# Reading an antibody interface with elongation factor 1-beta

The target is elongation factor 1-beta from Methanosarcina acetivorans: MGDVAAKIKIMPESIETDLAELKEKIKAVIPAKADLHGDIVEEPIAFGLKALIVTLIVNDEEGGTEPAEEAFAKVSGVENVQVLEAYRI

The starting binder is an antibody Fv: VH: QVQLVQSGAEVKKPGASVKVSCKASGYDFSIYNINWMRQAPGQGLEWMGWISPRRGKTTYADKFQGRVTFTLDTSISTAYMELSRLRSDDTAVYYCARLVLDDDPGPYWGQGTLVTVSS VL: DVVMTQSPLSLPVTLGQPASISCRSSQSVVYSGVINLLHWYLQKPGQSPQLLIYLASKRASGVPDRFSGSGSGTDFTLKISRVEAEDVGVYYCMQDVHDPLTFGQGTKLEIK

Predicted starting complex, target first:
């Protein structure tokens, strides 16, 4: 398995979470071996709640998505982290 | 807007080599792998390998190892596949493709290049 | 290598009737425990393959909703709820979790 583009959904703790601030915190903890592809996108979920969608290029031989999932889960304001899609690139 | 445009059909004799080009446009050529497939007449699709502009790495399917070479010319966003020591059973349509699905609509395939190997 | 086995290999169908194609892999095609890297292509006569379904169940852009995909792990199904004349061609499943990337043998759909 080589490089993979993975879409990772990050659920904020509440509708009151500052998404601009959360995006900056997320960018700051992207593992050194992963590359952010494009912008972090806001996606409406329901009733004013929005998720963040982070697309990372990772290498499966270097831990894949797990280091990023772990790092994102520790960020203040994050409720949940989930890999939605992955594409062999 | 993404396009992969391949070189034209070729007729070769057994023992010769063929080099097929695949010119990409409409995206950042440096990020995504180019995959090569072939399809013999009336047969299914067969993966030959890929080349990664991002890593500078190639992977060849075992069947083709030692006979196929993939190269890139990033200055003109073009990938090449060269197959040597051709046999009659190498007669096929050869495809290049970017198989990544994050750009809708994707993936993108070239139009195919017929290589005919006959004496 | 991961062997992709399609059934049936030949599928004659009456217009307006449903069709179903099975694809089974010799190994799991799941990435990271959750994502099925299993895709369905249609190759119409004289054309390059076109993506129909990706990640087992997602329709590619422009694909009619009469096409659906399901399954996980090693067993996958493509369904067409009502076959139309434009659906004629060869259907391939493909996995891209394991090198080499492998395709099923193809299922030729024809109108009878």
């Amino acid at each position: 398995m080589g490089d993979v583009a993975a879409k990772i959904k990050i659920m904020p703790e509440s509708i009151e979470t500052d998404l601009a601030e959360l995006k900056e915190k997320i960018k700051a903890v992207i593992p050194a071996k992963a590359d952010l592809h494009g912008d972090i996108v806001e996606e409406p979920i329901a009733f004013g709640l929005k998720a963040l969608i982070v697309t990372l290029i990772v290498n499966d031989e270097e831990g894949g998505t797990e280091p990023a999932e772990e790092a994102f889960a520790k960020v203040s304001g994050v409720e949940n982290v989930q890999v939605l899609e992955a594409y062999r690139i | 807007q993404v396009q992969l445009v391949q070189s034209g059909a070729e007729v070769k004799k057994p023992g010769a080599s063929v080099k097929v080009s695949c010119k990409a446009s409409g995206y950042d050529f440096s990020i995504y792998n180019i995959n090569w497939m072939r399809q013999a007449p009336g047969q299914g699709l067969e993966w030959m390998g890929w080349i990664s502009p991002r890593r500078g790495k190639t992977t060849y399917a075992d069947k083709f190892q030692g006979r196929v070479t993939f190269t890139l010319d990033t200055s003109i966003s073009t990938a090449y596949m060269e197959l040597s020591r051709l046999r009659s059973d190498d007669t096929a349509v050869y495809y290049c493709a970017r198989l990544v699905l994050d750009d809708d609509p994707g993936p993108y395939w070239g139009q195919g290049t017929l290589v005919t190997v006959s004496s | 290598d991961v062997v992709m086995t399609q059934s049936p290999l030949s599928l004659p169908v009456t217009l307006g009737q449903p069709a179903s194609i099975s694809c089974r892999s010799s190994q799991s095609v799941v990435y990271s425990g959750v994502i099925n890297l299993l895709h369905w292509y249609l190759q119409k006569p004289g054309q390059s393959p076109q993506l129909l379904i990706y990640l087992a169940s997602k329709r590619a852009s422009g694909v009619p909703d009469r096409f659906s995909g399901s399954g996980s792990g090693t067993d996958f199904t493509l369904k067409i709820s009502r076959v139309e004349a434009e659906d004629v061609g060869v259907y391939y499943c493909m996995q891209d979790v394991h090198d080499p990337l492998t395709f099923g043998q193809g299922t030729k759909l024809e109108i009878k």

The site spans the target's N-terminus (Met1 to Val4), its last strand and tail (Val83 to Ile89), Asp35, and parts of the stretch from Ile57 to Thr65. Binder residues are marked heavy or light, and all others are the target's. Numbering is sequential along each chain. Every structure and binding outcome here is computed, not measured.

## 1. Light Asp99Gln

Light Asp99 forms a salt bridge with Arg88. Is glutamine an upgrade? No, it is predicted to be more of a sidegrade, so the start remains the current lead. Glutamine rests against Met1 and hydrogen-bonds to its backbone, perhaps offsetting the lost bridge.

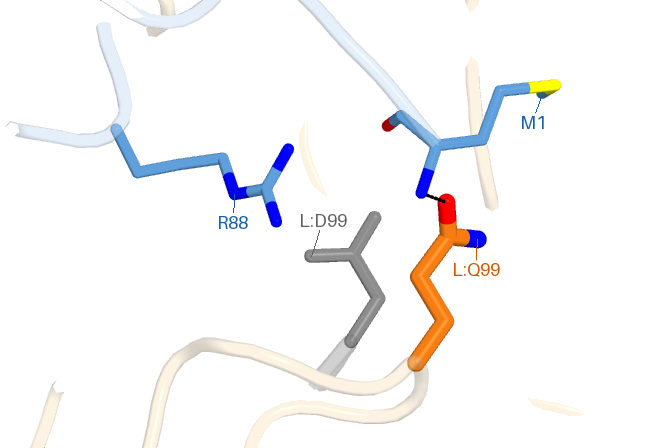
Light Asp99Gln is shown with the old side chain gray, the new one orange, and target Met1 and Arg88 blue. Only one of the repeated predictions is pictured each time, with dashes for its possible hydrogen bonds; the text goes by what most predictions agree on, which may be fewer bonds.

## 2. Heavy Val100Gly + heavy Leu101Ile + light Leu37Phe

Heavy Val100 touches Ile89, heavy Leu101 touches Tyr87, and light Leu37 only grazes Met1 and Ala86. Does this variant lose or gain affinity? It gains predicted affinity and becomes the current lead.

Light Phe37 nestles among Met1, Val4, Ala86, Tyr87 and Arg88. Heavy Ile101 meets Ala5, while heavy Gly100 makes little contact. The ring plausibly fills spare space, though the three swaps share the credit.

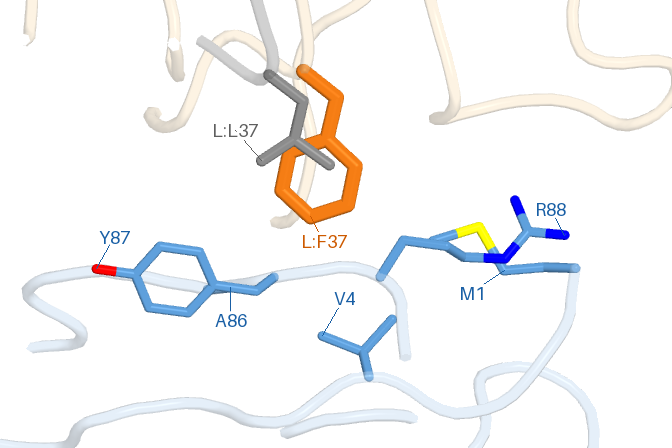
Light Leu37Phe is shown with Met1, Val4 and Ala86 to Arg88.

## 3. Heavy Ile31Tyr + light Ile35Tyr + light Asp96Val

Heavy Ile31 skims His37, Ile57 and Ile89, light Ile35 lies against Glu85 and Ala86, and light Asp96 holds Arg88 by packing and a backbone hydrogen bond. Is the variant stronger or weaker? Far weaker, by prediction.

Heavy Tyr31 meets His37, light Tyr35 adds a bond to Val83's backbone, and light Val96 keeps both Arg88 contacts. These contacts do not explain the drop.

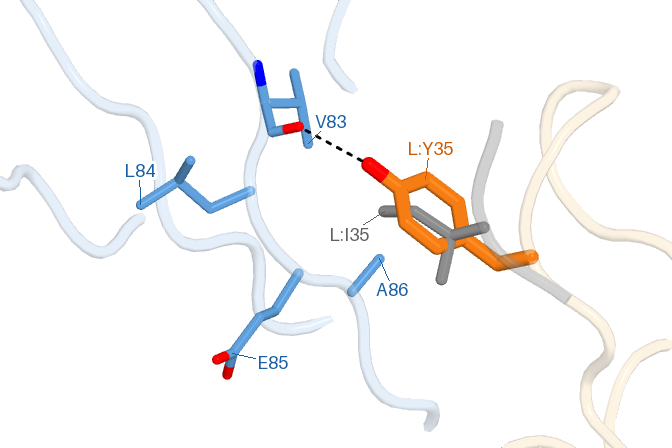
Light Ile35Tyr appears beside Val83 to Ala86.

## 4. Light Phe37Gln

Light Phe37 spans Met1, Val4 and Ala86 to Arg88. Is it true that glutamine would impair recognition? True, modelled recognition suffers. Glutamine keeps Met1 and bonds to Ala86's backbone, which apparently cannot replace the ring's broad packing.

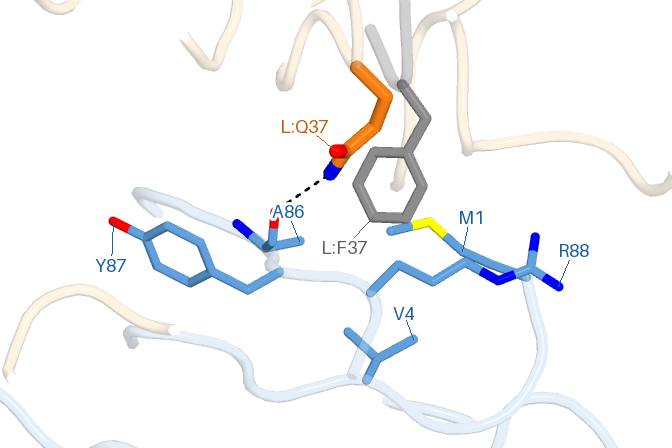
Light Phe37Gln is drawn with Met1, Val4 and Ala86 to Arg88.

## 5. Light Leu101Tyr

Light Leu101 hardly reaches Arg88. Suppose tyrosine goes in: would that be an upgrade? Yes, a slight predicted upgrade, and it is carried forward. The ring lies against Arg88, and light Val97 gains a backbone bond to that residue. A flat aromatic face may suit arginine better than leucine's branches.

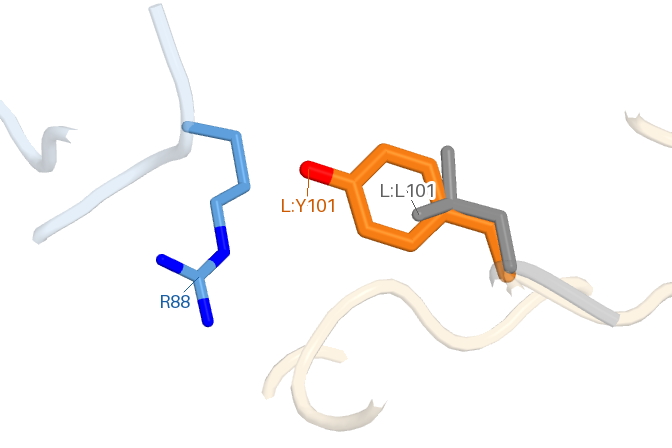
Light Leu101Tyr appears beside Arg88.

## 6. Light Asp96Asn

Light Asp96 packs against Arg88 and makes a backbone bond to it. Gain, loss or no change from asparagine? Essentially no change is predicted, and the current lead stays. Both contacts survive, suggesting that the negative charge is dispensable.

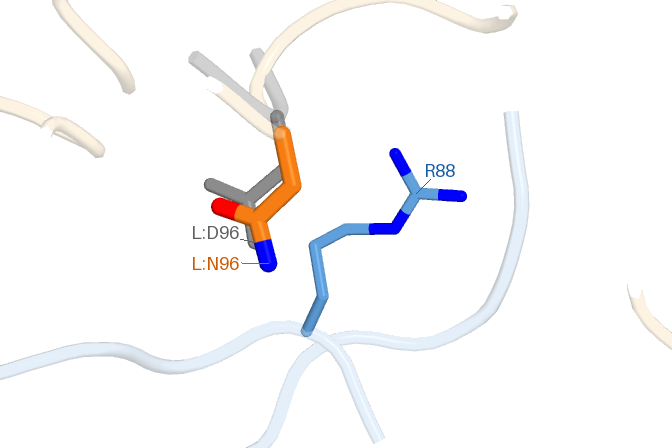
Light Asp96Asn is shown with Arg88.

## 7. Light Phe37Trp

Light Phe37 now touches Val4 and Ala86 to Arg88. Is tryptophan an upgrade? No, a predicted downgrade. It keeps those partners and bonds to Ala86's backbone, but heavy Trp50 loses Gly2 and light Ser32 loses Thr65. The larger ring may nudge the interface out of position.

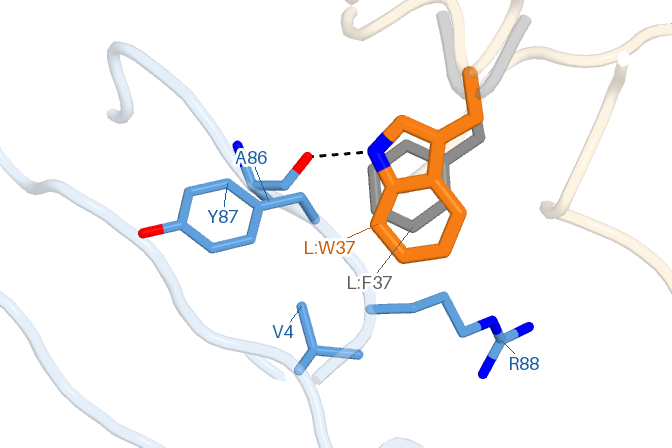
Light Phe37Trp is drawn with Val4 and Ala86 to Arg88.

## 8. Light His98Gln

Light His98 has no lasting contact with the target. Does glutamine lose or gain affinity? It gains a little predicted affinity and joins the current lead. Glutamine merely brushes Arg88, but neighboring light Asp99 gains a bond to Met1's backbone, so the benefit may be indirect.

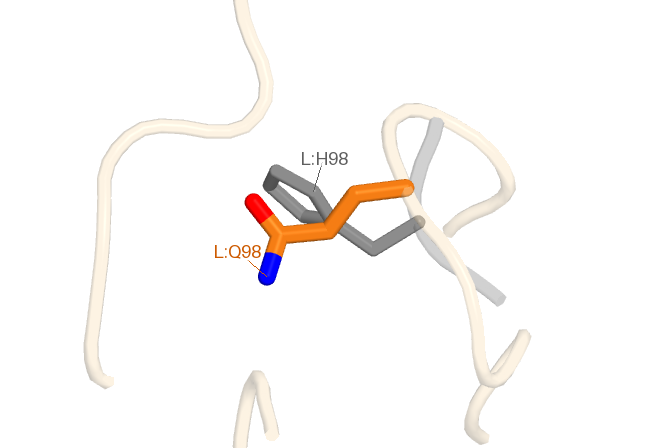
Light His98Gln is shown with no target residue close enough to draw.

## 9. Light Val97Asp

Light Val97 bonds to Arg88 through its backbone. Does aspartate make a stronger or weaker binder? Neither: it is modelled about on par and is not kept. The bond persists, probably because it asks little of the side chain.

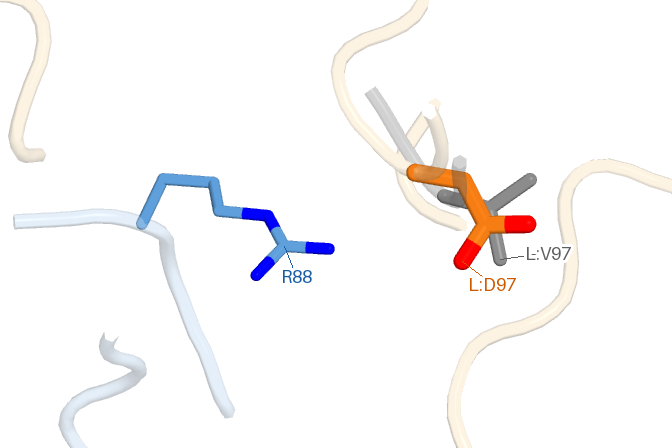
Light Val97Asp appears beside Arg88.

## 10. Light Phe37Leu + light Lys58Asn + light Tyr101Phe

Light Phe37 covers Val4 and Ala86 to Arg88, light Lys58 forms a salt bridge with Glu85, and light Tyr101 leans on Arg88. Would these swaps impair recognition? Yes, predicted recognition is impaired.

Light Phe101 still meets Arg88, but light Leu37 only grazes Ala86 and Arg88, and light Asn58 lets go of Glu85. Lost ring packing is a plausible cause, though this step cannot separate the swaps.

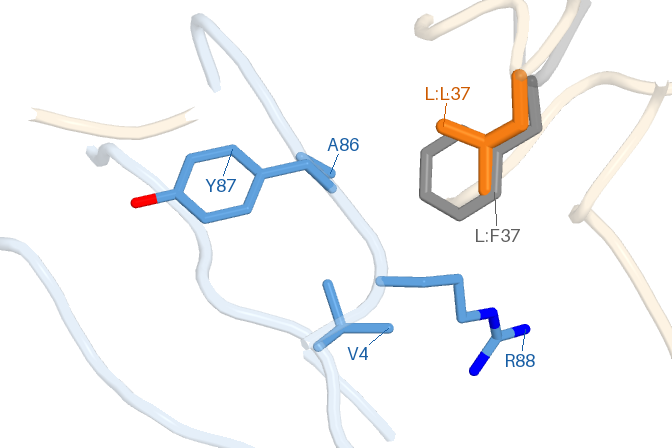
Light Phe37Leu is shown with Val4 and Ala86 to Arg88.

## 11. Heavy Arg54Trp + heavy Gly100Trp + light Tyr31Thr

Heavy Arg54 pairs with Asp3 and Asp35 and rests on Ile57. Heavy Gly100 skims Tyr87 and Arg88, while light Tyr31 touches Val4 and Ala86 and bonds to Asp60. Suppose all three change: is that an upgrade? No, a large predicted downgrade.

The binder cannot be placed reliably, so its new contacts are unknown. Lost salt bridges, crowding and lost aromatic packing could each contribute.

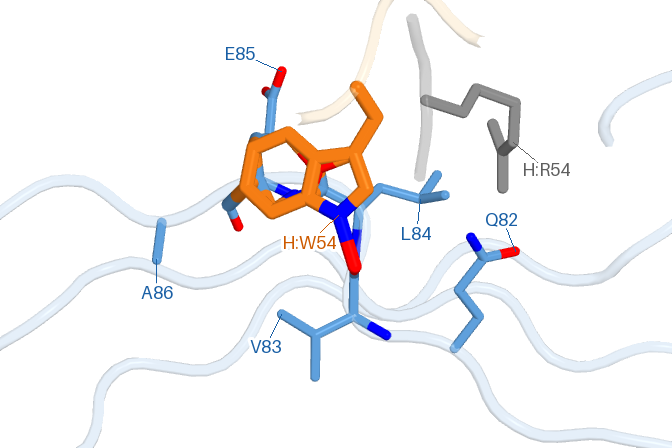
Heavy Arg54Trp is shown with Gln82 to Ala86, the old binder laid onto the new pose.

## 12. Heavy Lys57Arg

Heavy Lys57 just brushes Glu61. Gain, loss or no change from arginine? A large predicted loss. The arginine forms a salt bridge with Asp3, while heavy Arg55 switches from Asp3 to Asp35. Even with its charge conserved, the swap may upset the network by competing for a partner.

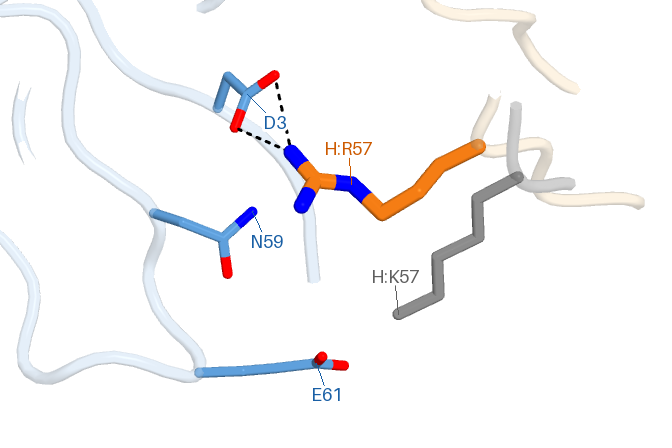
Heavy Lys57Arg is drawn with Asp3, Asn59 and Glu61.

## 13. Heavy Asn33Leu

Heavy Asn33 touches Ile89 and bonds to its backbone. Is leucine an upgrade? No, a predicted sidegrade, and asparagine stays. Leucine keeps the packing without the bond, and new contacts from heavy Ile31 to His37 and Ile89 may compensate.

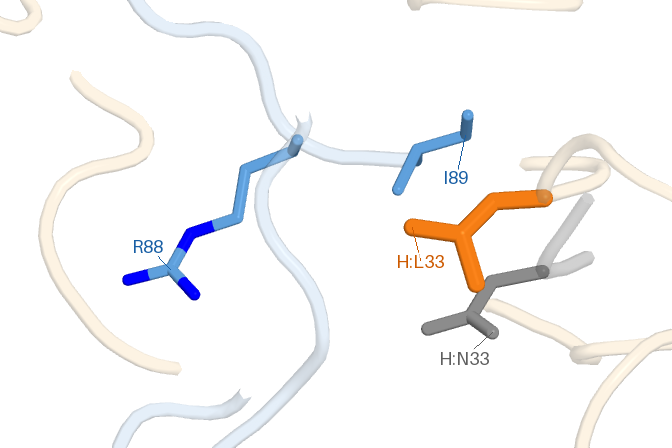
Heavy Asn33Leu appears beside Arg88 and Ile89.

## 14. Heavy Arg55Tyr

Heavy Arg55 lies against Asp3 in a salt bridge. Does tyrosine lose or gain affinity? It loses a great deal of predicted affinity. Tyrosine still touches Asp3 but cannot pair with its charge, and heavy Arg54 loses its bridge there too. Leaving that carboxylate poorly partnered is the likely cost.

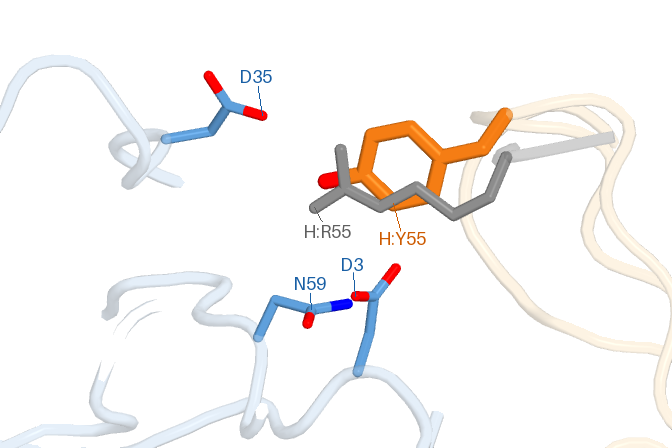
Heavy Arg55Tyr is shown with Asp3, Asp35 and Asn59.

## 15. Light Phe37His

Light Phe37 sits against Val4 and Ala86 to Arg88. Is the histidine variant stronger or weaker? Far weaker, as modelled. Histidine bonds to Ala86's backbone but packs only against Tyr87. A smaller, polar ring seems a poor match for this largely nonpolar spot.

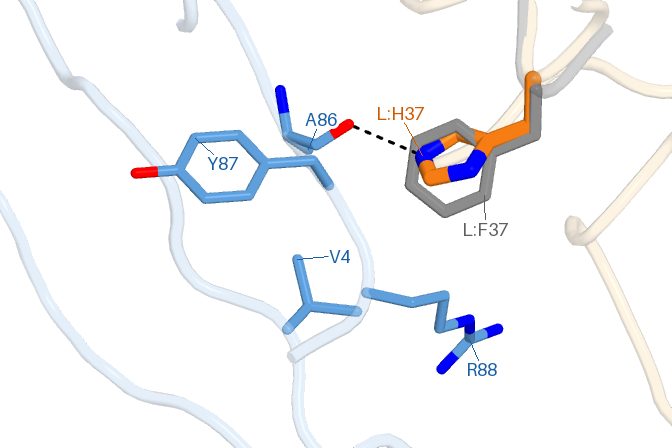
Light Phe37His is drawn with Val4 and Ala86 to Arg88.

## 16. Heavy Arg55His + heavy Leu99Gln + light Ser32Gln

Heavy Arg55 pairs with Asp3, heavy Leu99 grazes Arg88, and light Ser32 bonds to Thr65. Is it true that these swaps would impair recognition? Not true; predicted recognition stays about steady, and the current lead stands.

Heavy His55 hydrogen-bonds to Asp3, heavy Gln99 meets Arg88 and Ile89, and light Gln32 engages Gly63 to Thr65. Histidine may satisfy Asp3 better than tyrosine does, or the glutamines may mask a loss.

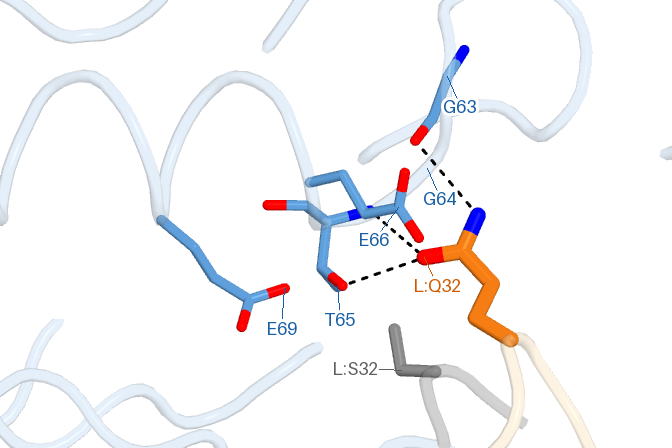
Light Ser32Gln appears with Gly63 to Glu66 and Glu69.

## 17. Light Lys58Asn

Light Lys58 rests on Glu85 in a salt bridge. Suppose asparagine goes in alone: would that be an upgrade? No, the prediction is more of a wash, and lysine stays. Asparagine makes no lasting contact, so the bridge looks dispensable. This points to the other swaps in step 10, most plausibly light Phe37Leu.

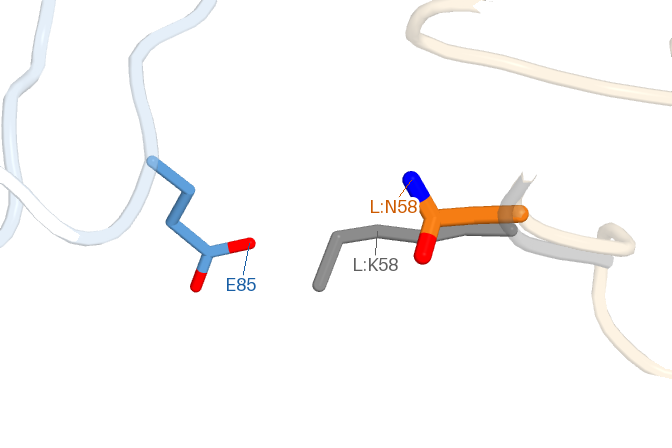
Light Lys58Asn is shown beside Glu85.

## The resulting design

The best design is the one from step 8: VH: QVQLVQSGAEVKKPGASVKVSCKASGYDFSIYNINWMRQAPGQGLEWMGWISPRRGKTTYADKFQGRVTFTLDTSISTAYMELSRLRSDDTAVYYCARLGIDDDPGPYWGQGTLVTVSS VL: DVVMTQSPLSLPVTLGQPASISCRSSQSVVYSGVINFLHWYLQKPGQSPQLLIYLASKRASGVPDRFSGSGSGTDFTLKISRVEAEDVGVYYCMQDVQDPYTFGQGTKLEIK

It carries heavy Val100Gly + heavy Leu101Ile + light Leu37Phe + light His98Gln + light Leu101Tyr. It is predicted to bind far better than the start, with moderate confidence in the modelled interface.

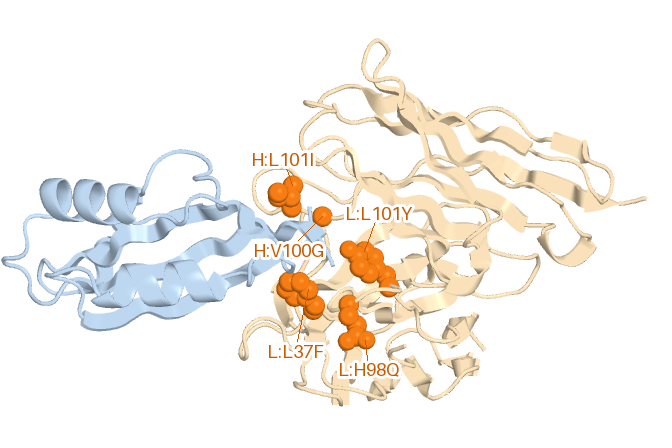
The final complex shows the target pale blue, the binder pale orange, and side chains that differ from the start as orange spheres.

## What this target wants

The predictions favor phenylalanine at light 37, packed against Val4 and Ala86 to Arg88. Glutamine, histidine and tryptophan each add a hydrogen bond yet fare worse, suggesting that nonpolar fit matters most there. They slightly favor tyrosine at light 101, against Arg88, and glutamine at light 98.

They also favor keeping heavy Arg54 and heavy Arg55 at the acidic patch of Asp3 and Asp35, although heavy Arg54 is never changed alone. Tyrosine at heavy 55 and a competing arginine at heavy 57 are best avoided, as are the bulky combinations of steps 3 and 11.

Charge appears to matter less at light 58, 96, 97 and 99, and heavy 33 tolerates leucine. Overall, the predictions favor a snug ring against the target's last strand and well-placed polar partners for Asp3.